Side chains at the interface of a minibinder for Giardia Sm D3

The target is small nuclear ribonucleoprotein Sm D3 from Giardia intestinalis, a member of the Sm family, whose proteins assemble into rings around spliceosomal RNAs.

Target sequence: MTITAPIQLLFEAIDMCVSVETRTGSIYEGKLVSVEPTLSVTISNCTITHPTGQKETAQTVMLRGSEVRFVSVPNALVDSPVLKQGNRKI

The site combines an exposed strand edge with largely hydrophobic surfaces on neighboring helices. The binder is a 72-residue miniprotein of strands and helices.

Starting binder sequence: QNAFIYPFEGKLRIIPLYGVKNDKDLLAVFLSVIKEMSKKDRKLLKKVMKRLKKDFREFRKILEKAFKEVEQ

Modelled complex:
Amino acid sequence: MTITAPIQLLFEAIDMCVSVETRTGSIYEGKLVSVEPTLSVTISNCTITHPTGQKETAQTVMLRGSEVRFVSVPNALVDSPVLKQGNRKI
Amino acid sequence: QNAFIYPFEGKLRIIPLYGVKNDKDLLAVFLSVIKEMSKKDRKLLKKVMKRLKKDFREFRKILEKAFKEVEQ
């Protein structure tokens, strides 16, 4: 498992539905529109679930990479050539 | 810049490692990740961990320490 492969995998998740948990515990779910190497992400058609259970929606949300605890991407990406390529690096 | 990928409840999670400056910081990240994982997902991660190449030996050591601390 290589460190560079996770960033490349996230680029492959563009246009897919993803979930992002922030350091405050809020969860942002929606379509991944863009990703920066710093893990800053932009999500469209976003549903936001706060730690209190309160929900909101937004058409576009930008999250700085420093605010991100993790990004969850579809398991279908487990077969990505990016993960196989990372396993071949010396 | 750096990130860690792991299985979680039928999905893949990508967690950033920027701001991780040393082994202690990395251990703290792994502890928080493992505490939330099911036995099934922990077993899968352990299986992947055993296949890590020698070049990632230090990464593997810290991950092994995190499992010991969580599971004791």

At the outset, the binder's second strand pairs with the target's edge through backbone hydrogen bonds, binder L12 to target V73 and binder I14 to target V71. Its first strand lies against target P6 and L9. All structures and binding effects described here are computed predictions rather than measurements. Each variant is compared with the parent sequence, meaning the best design up to that point, and every substitution is in the binder.

Q: What does R13→T do in the binder's second strand?

A: The variant scores below the parent sequence. Arginine lies across target F70 and S72, whereas with threonine the binder cannot be placed reliably. A short, branched side chain probably cannot cover the same surface.

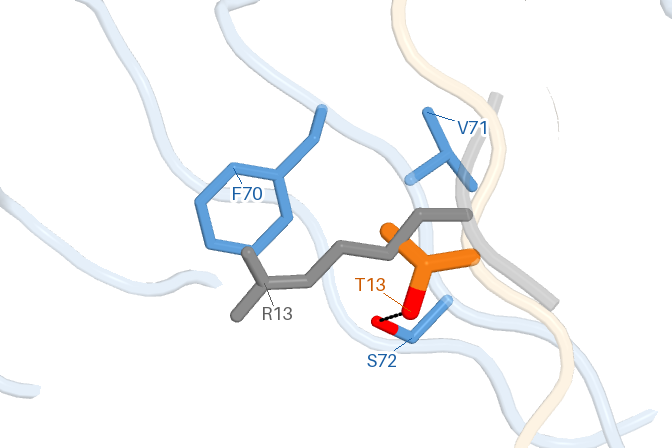
R13→T near target F70, V71 and S72, with the old side chain gray, the new one orange and target residues blue. Here and below, any dashes link polar atoms that lie close in one sampled model; the discussion ignores those that don't recur across predictions.

Q: How about N2→Y, in the loop at the binder's N-terminus?

A: It is predicted to be tolerated, with no gain. Asparagine only grazes target I3, and the tyrosine ring settles against it. This peripheral contact seems to add little, and N2 stays.

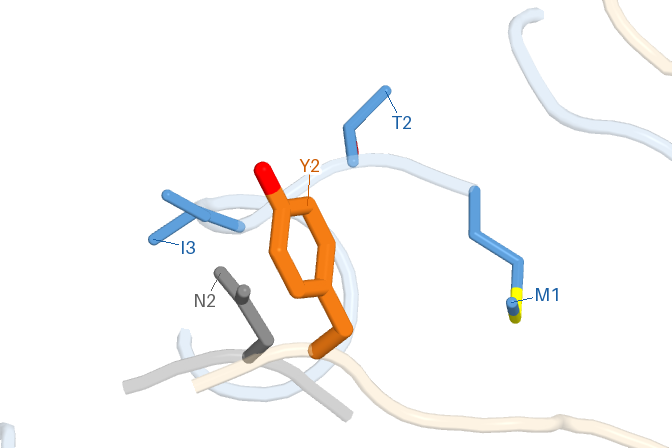
N2→Y beside target M1, T2 and I3.

Q: Back in the second strand, what follows from R13→K?

A: This variant is inferior by the score. Lysine keeps the positive charge, yet no dependable model of the complex emerges. Charge alone appears insufficient, and arginine's flat guanidinium group may suit the surface of target F70 and S72 better than an amine does.

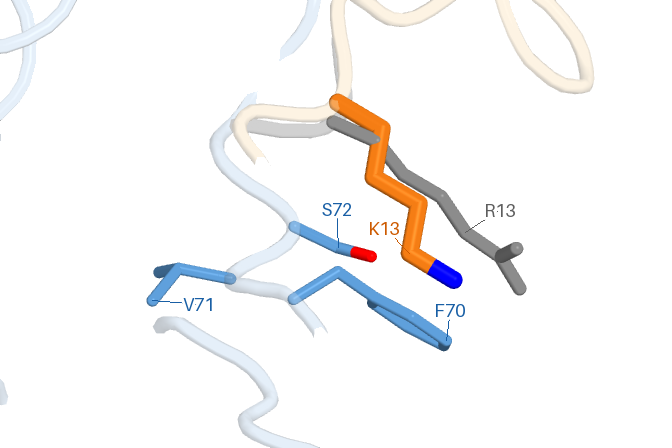
R13→K, with the variant laid onto the earlier design's pose, near target F70, V71 and S72.

Q: What happens with P16→L + K53→N, in the second strand and third helix?

A: The pair scores about level with the parent sequence and is not kept. Leucine touches target L39 and V68 as proline does and, having the amide hydrogen that proline lacks, adds a backbone hydrogen bond with target R69. Binder position 53 loses a faint contact with target R88. Elsewhere, binder R13 gains a salt bridge with target E21, and binder Y18 a hydrogen bond to target R23. The contacts do not explain why these additions bring no benefit.

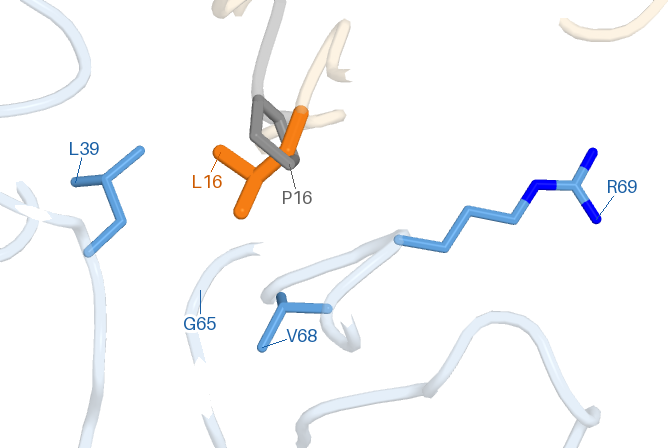
P16→L among target L39, G65, V68 and R69.

Q: Where does R13→Q rank?

A: It is expected to give a weaker binder. Glutamine is polar but neutral and shorter than arginine, and the binder's placement is again uncertain. Taken together, the replacements suggest that arginine's reach and shape matter over target F70 and S72, so R13 remains.

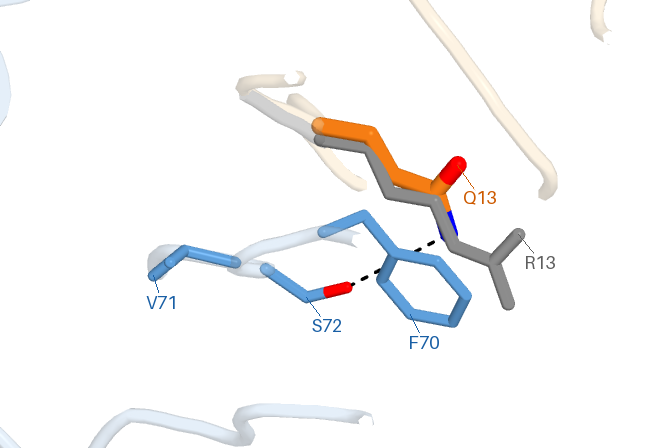
R13→Q alongside target F70, V71 and S72.

Q: What is the effect of D55→Y, in the third helix?

A: The variant scores far above the parent sequence and takes its place. Aspartate has no lasting contact with the target, while tyrosine rests on target P6. The binder also shifts, bringing its L52 against target L83 and K84. An aromatic ring plausibly suits this nonpolar patch better than a carboxylate, though the shift may supply part of the gain.

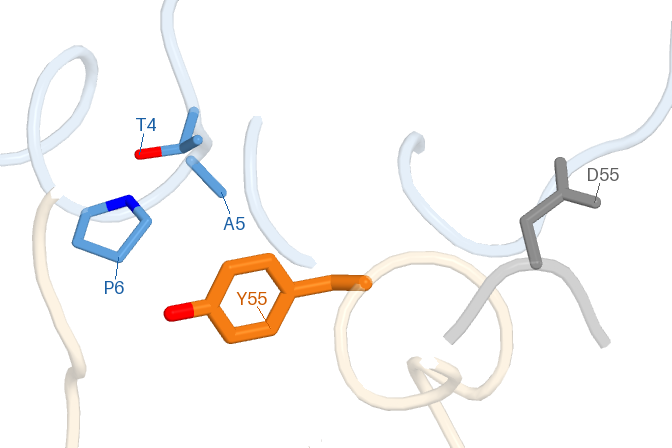
D55→Y, with the old binder laid onto the new pose, near target T4, A5 and P6.

Q: And G10→L, in the loop before the second strand?

A: This is predicted to be severely damaging. Glycine just brushes target N75, and the leucine variant has no trustworthy bound arrangement. The turn may need glycine's unusual backbone angles or lack room for a side chain. G10 is retained.

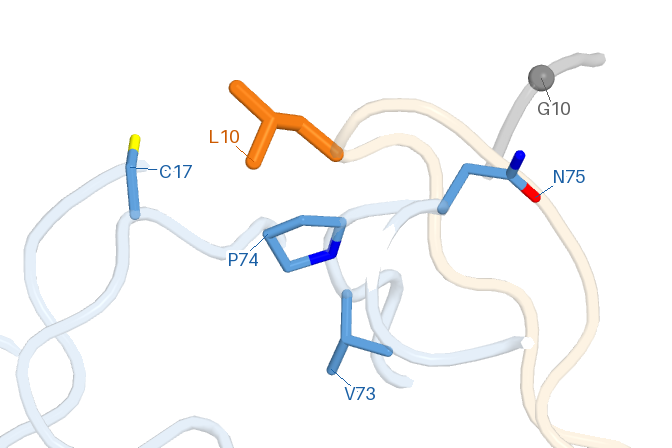
G10→L, with the variant laid onto the earlier design's pose, near target C17, V73, P74 and N75.

Q: How does P16→T fare in the second strand?

A: The score is essentially unchanged, so proline stays. In the parent sequence proline touches target L39. Threonine keeps that contact, reaches target V68, and hydrogen bonds to target R23 and the backbones of V68 and R69. Binder I5 and Y18 also gain contacts, but binder Y55 leaves target P6, so gains and losses may cancel.

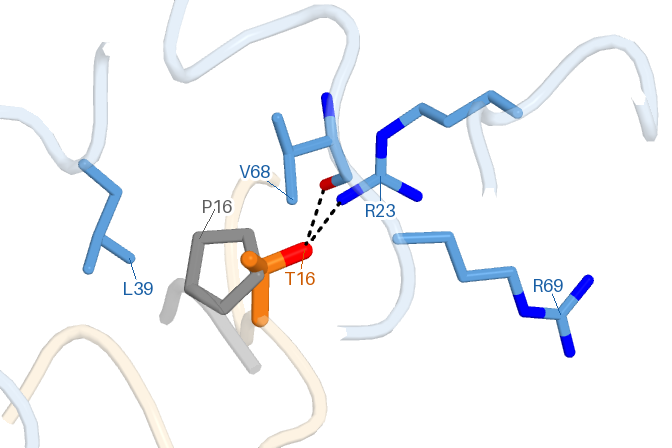
P16→T among target R23, L39, V68 and R69.

Q: What does Y55→F, which removes a hydroxyl in the third helix, change?

A: It is predicted to be tolerated, without improvement. Phenylalanine keeps the contact with target P6 and adds target A5, which suggests that the ring matters more than the hydroxyl. Tyrosine is carried forward.

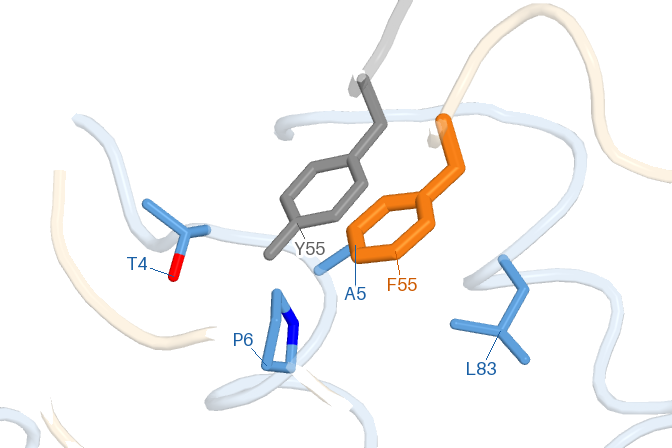
Y55→F beside target T4, A5, P6 and L83.

Q: Suppose the first and second strands receive A3→F + K11→Y. What then?

A: The variant roughly ties with the parent sequence and is set aside. Alanine meets only target P6, while phenylalanine also reaches target I7 and L39. Tyrosine trades lysine's glancing contacts with target S72, V73 and N75 for a firmer one with S72. Covering more surface does not necessarily improve the prediction.

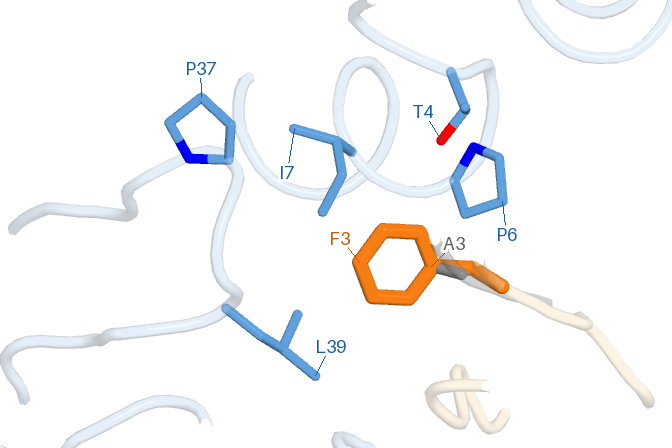
A3→F among target T4, P6, I7, P37 and L39.

Q: What comes of L52→N, in the loop between the second and third helices?

A: It is superior by the score and joins the parent sequence. Leucine leans on target L83 and K84; asparagine stays against L83 and hydrogen bonds to K84. The backbone of binder R51 also bonds to target K84, and binder Y55 reaches target L83. A small polar residue may let this loop seat more closely.

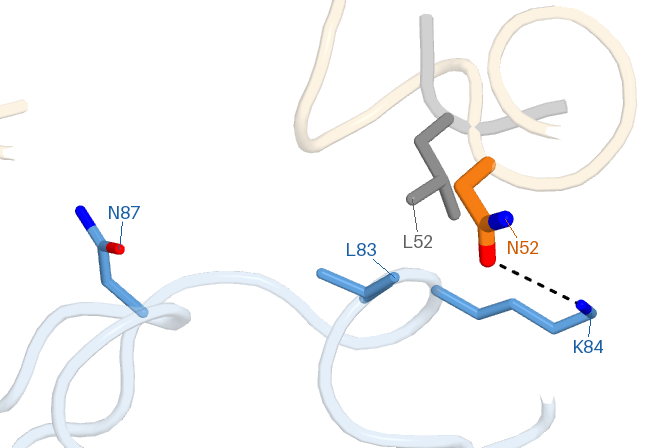
L52→N near target L83, K84 and N87.

Q: How does the second strand respond to K11→G?

A: The variant is expected to be a much weaker binder and is dropped. Both residues merely skim the target around V73 to N75, so the local contacts explain little. Although binder I5 and I14 gain contacts, binder V48, R51 and Y55 lose theirs with target V78, K84 and L83, respectively. Glycine may loosen the strand in this particular sequence.

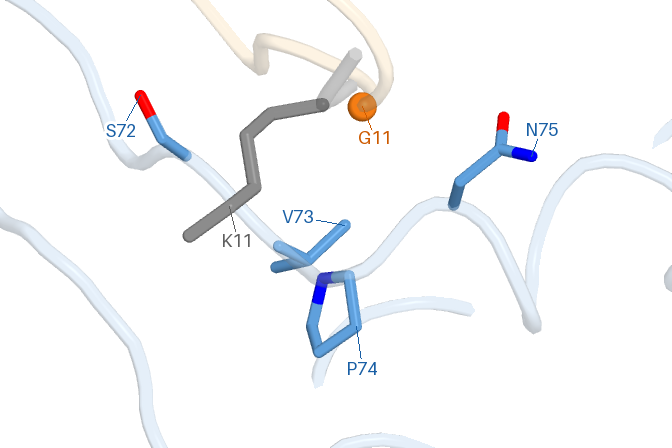
K11→G alongside target S72, V73, P74 and N75.

Q: In the second helix, what about R51→W?

A: It scores below the parent sequence. Arginine forms a salt bridge with target D79 and a backbone hydrogen bond to target K84, despite sitting near that lysine's positive charge. Tryptophan simply lies against K84. Losing the salt bridge is a likely cost, though other contacts also rearrange, with binder V48 leaving target V78 and binder K54 losing its bond to target Q85. R51 stays.

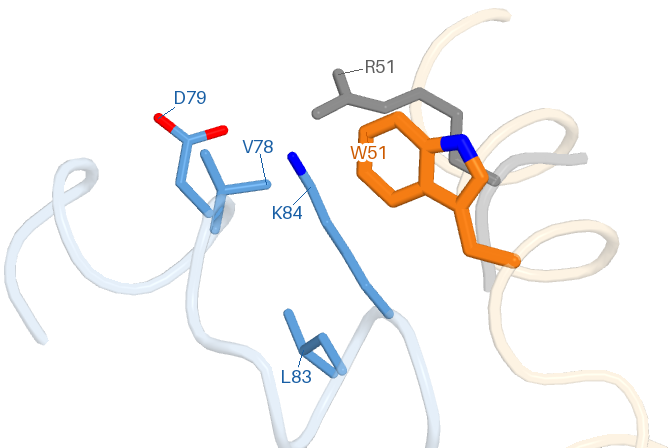
R51→W among target V78, D79, L83 and K84.

Q: What does V48→M do in the same helix?

A: This substitution is predicted to be advantageous and is kept. Both side chains contact target V78, but the longer, more flexible methionine may fit it better. Binder Y18 also gains a hydrogen bond to the backbone of target L39, so the cause need not be local.

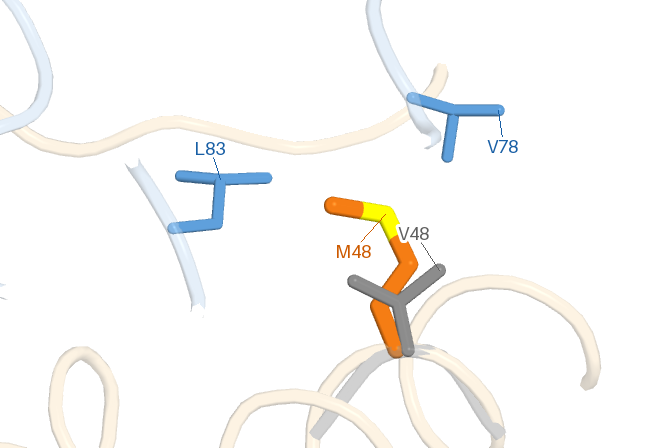
V48→M beside target V78 and L83.

Q: Where does K11→G + I15→L, both in the second strand, come out?

A: It scores about the same as the parent sequence and is not adopted. Position 11 remains marginal, and leucine meets target F70 just as isoleucine does. Binder I14 and P16 gain contacts while binder Y18 and M48 lose some. Glycine's earlier penalty is not evident, but both L15 and M48 are new since that variant, so neither can be credited alone.

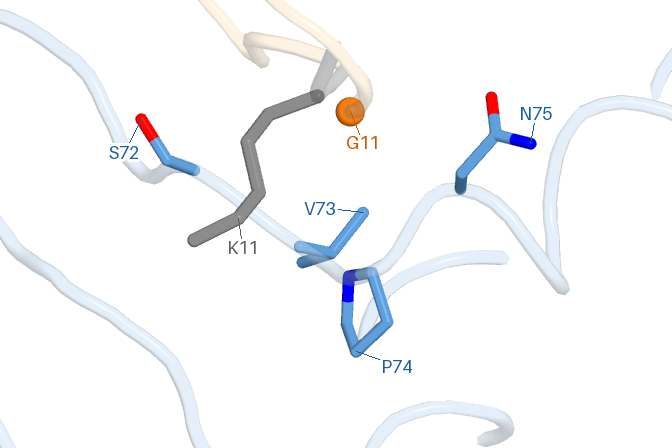
K11→G near target S72, V73, P74 and N75.

Q: What results from L12→V + I15→L, along that strand?

A: The pair scores above the parent sequence, and both substitutions are kept. Valine preserves the backbone pairing with target V73 and the contacts with target V73 and V78, giving up target L77. Binder L15 stays on target F70. Binder I14 gains target L9 and binder P16 gains target V68, while binder Y18 loses its bond to target L39. The strand may sit better overall, but neither substitution is tested alone.

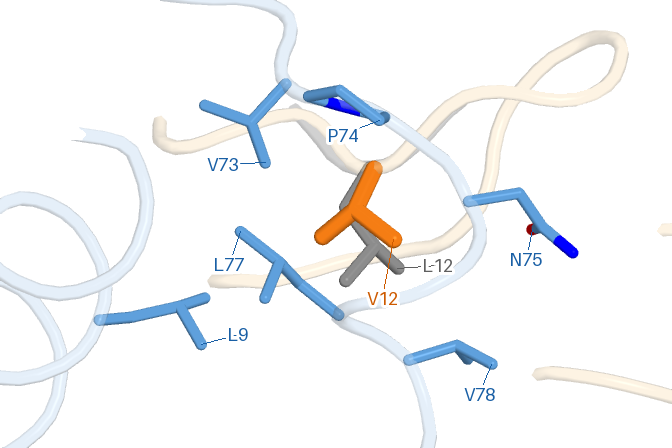
L12→V among target L9, V73, P74, N75, L77 and V78.

The best design overall carries L12→V + I15→L + V48→M + L52→N + D55→Y. It scores far above the starting sequence, and its interface is predicted with confidence.

Final binder sequence: QNAFIYPFEGKVRILPLYGVKNDKDLLAVFLSVIKEMSKKDRKLLKKMMKRNKKYFREFRKILEKAFKEVEQ

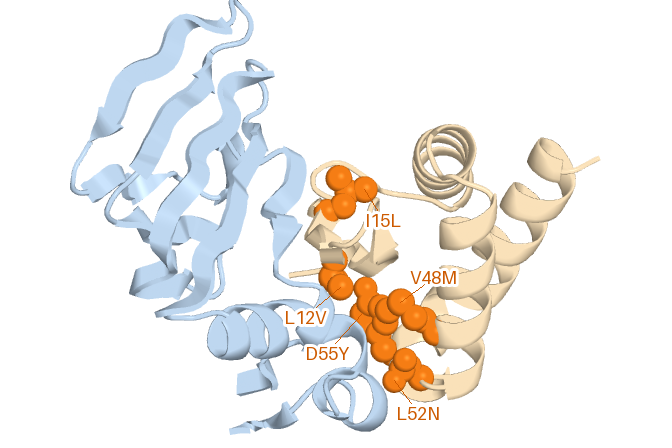
The whole final complex, with the target pale blue, the binder pale orange and side chains that differ from the start as orange spheres.

The predictions favor a binder strand whose backbone pairs with target V71 and V73, with aliphatic side chains at binder positions 12, 14 and 15 covering target V73, V78, L9, L10 and F70. Arginine is preferred at binder position 13, over target F70. Binder A3 and I5 cover the target's P6 and L9 region, and binder P16 meets target L39 and V68.

On the binder's helical side, they favor an aromatic ring at 55 against target A5, P6 and L83, methionine at 48 against target V78, asparagine at 52 beside target L83, and arginine at 51 opposite target D79. They argue against threonine, lysine or glutamine at binder position 13, leucine in place of the loop glycine at 10, and tryptophan at 51, while glycine at 11 is a risk that depends on the surrounding sequence. Variants that add contacts at binder positions 2, 3 or 16 show no predicted advantage.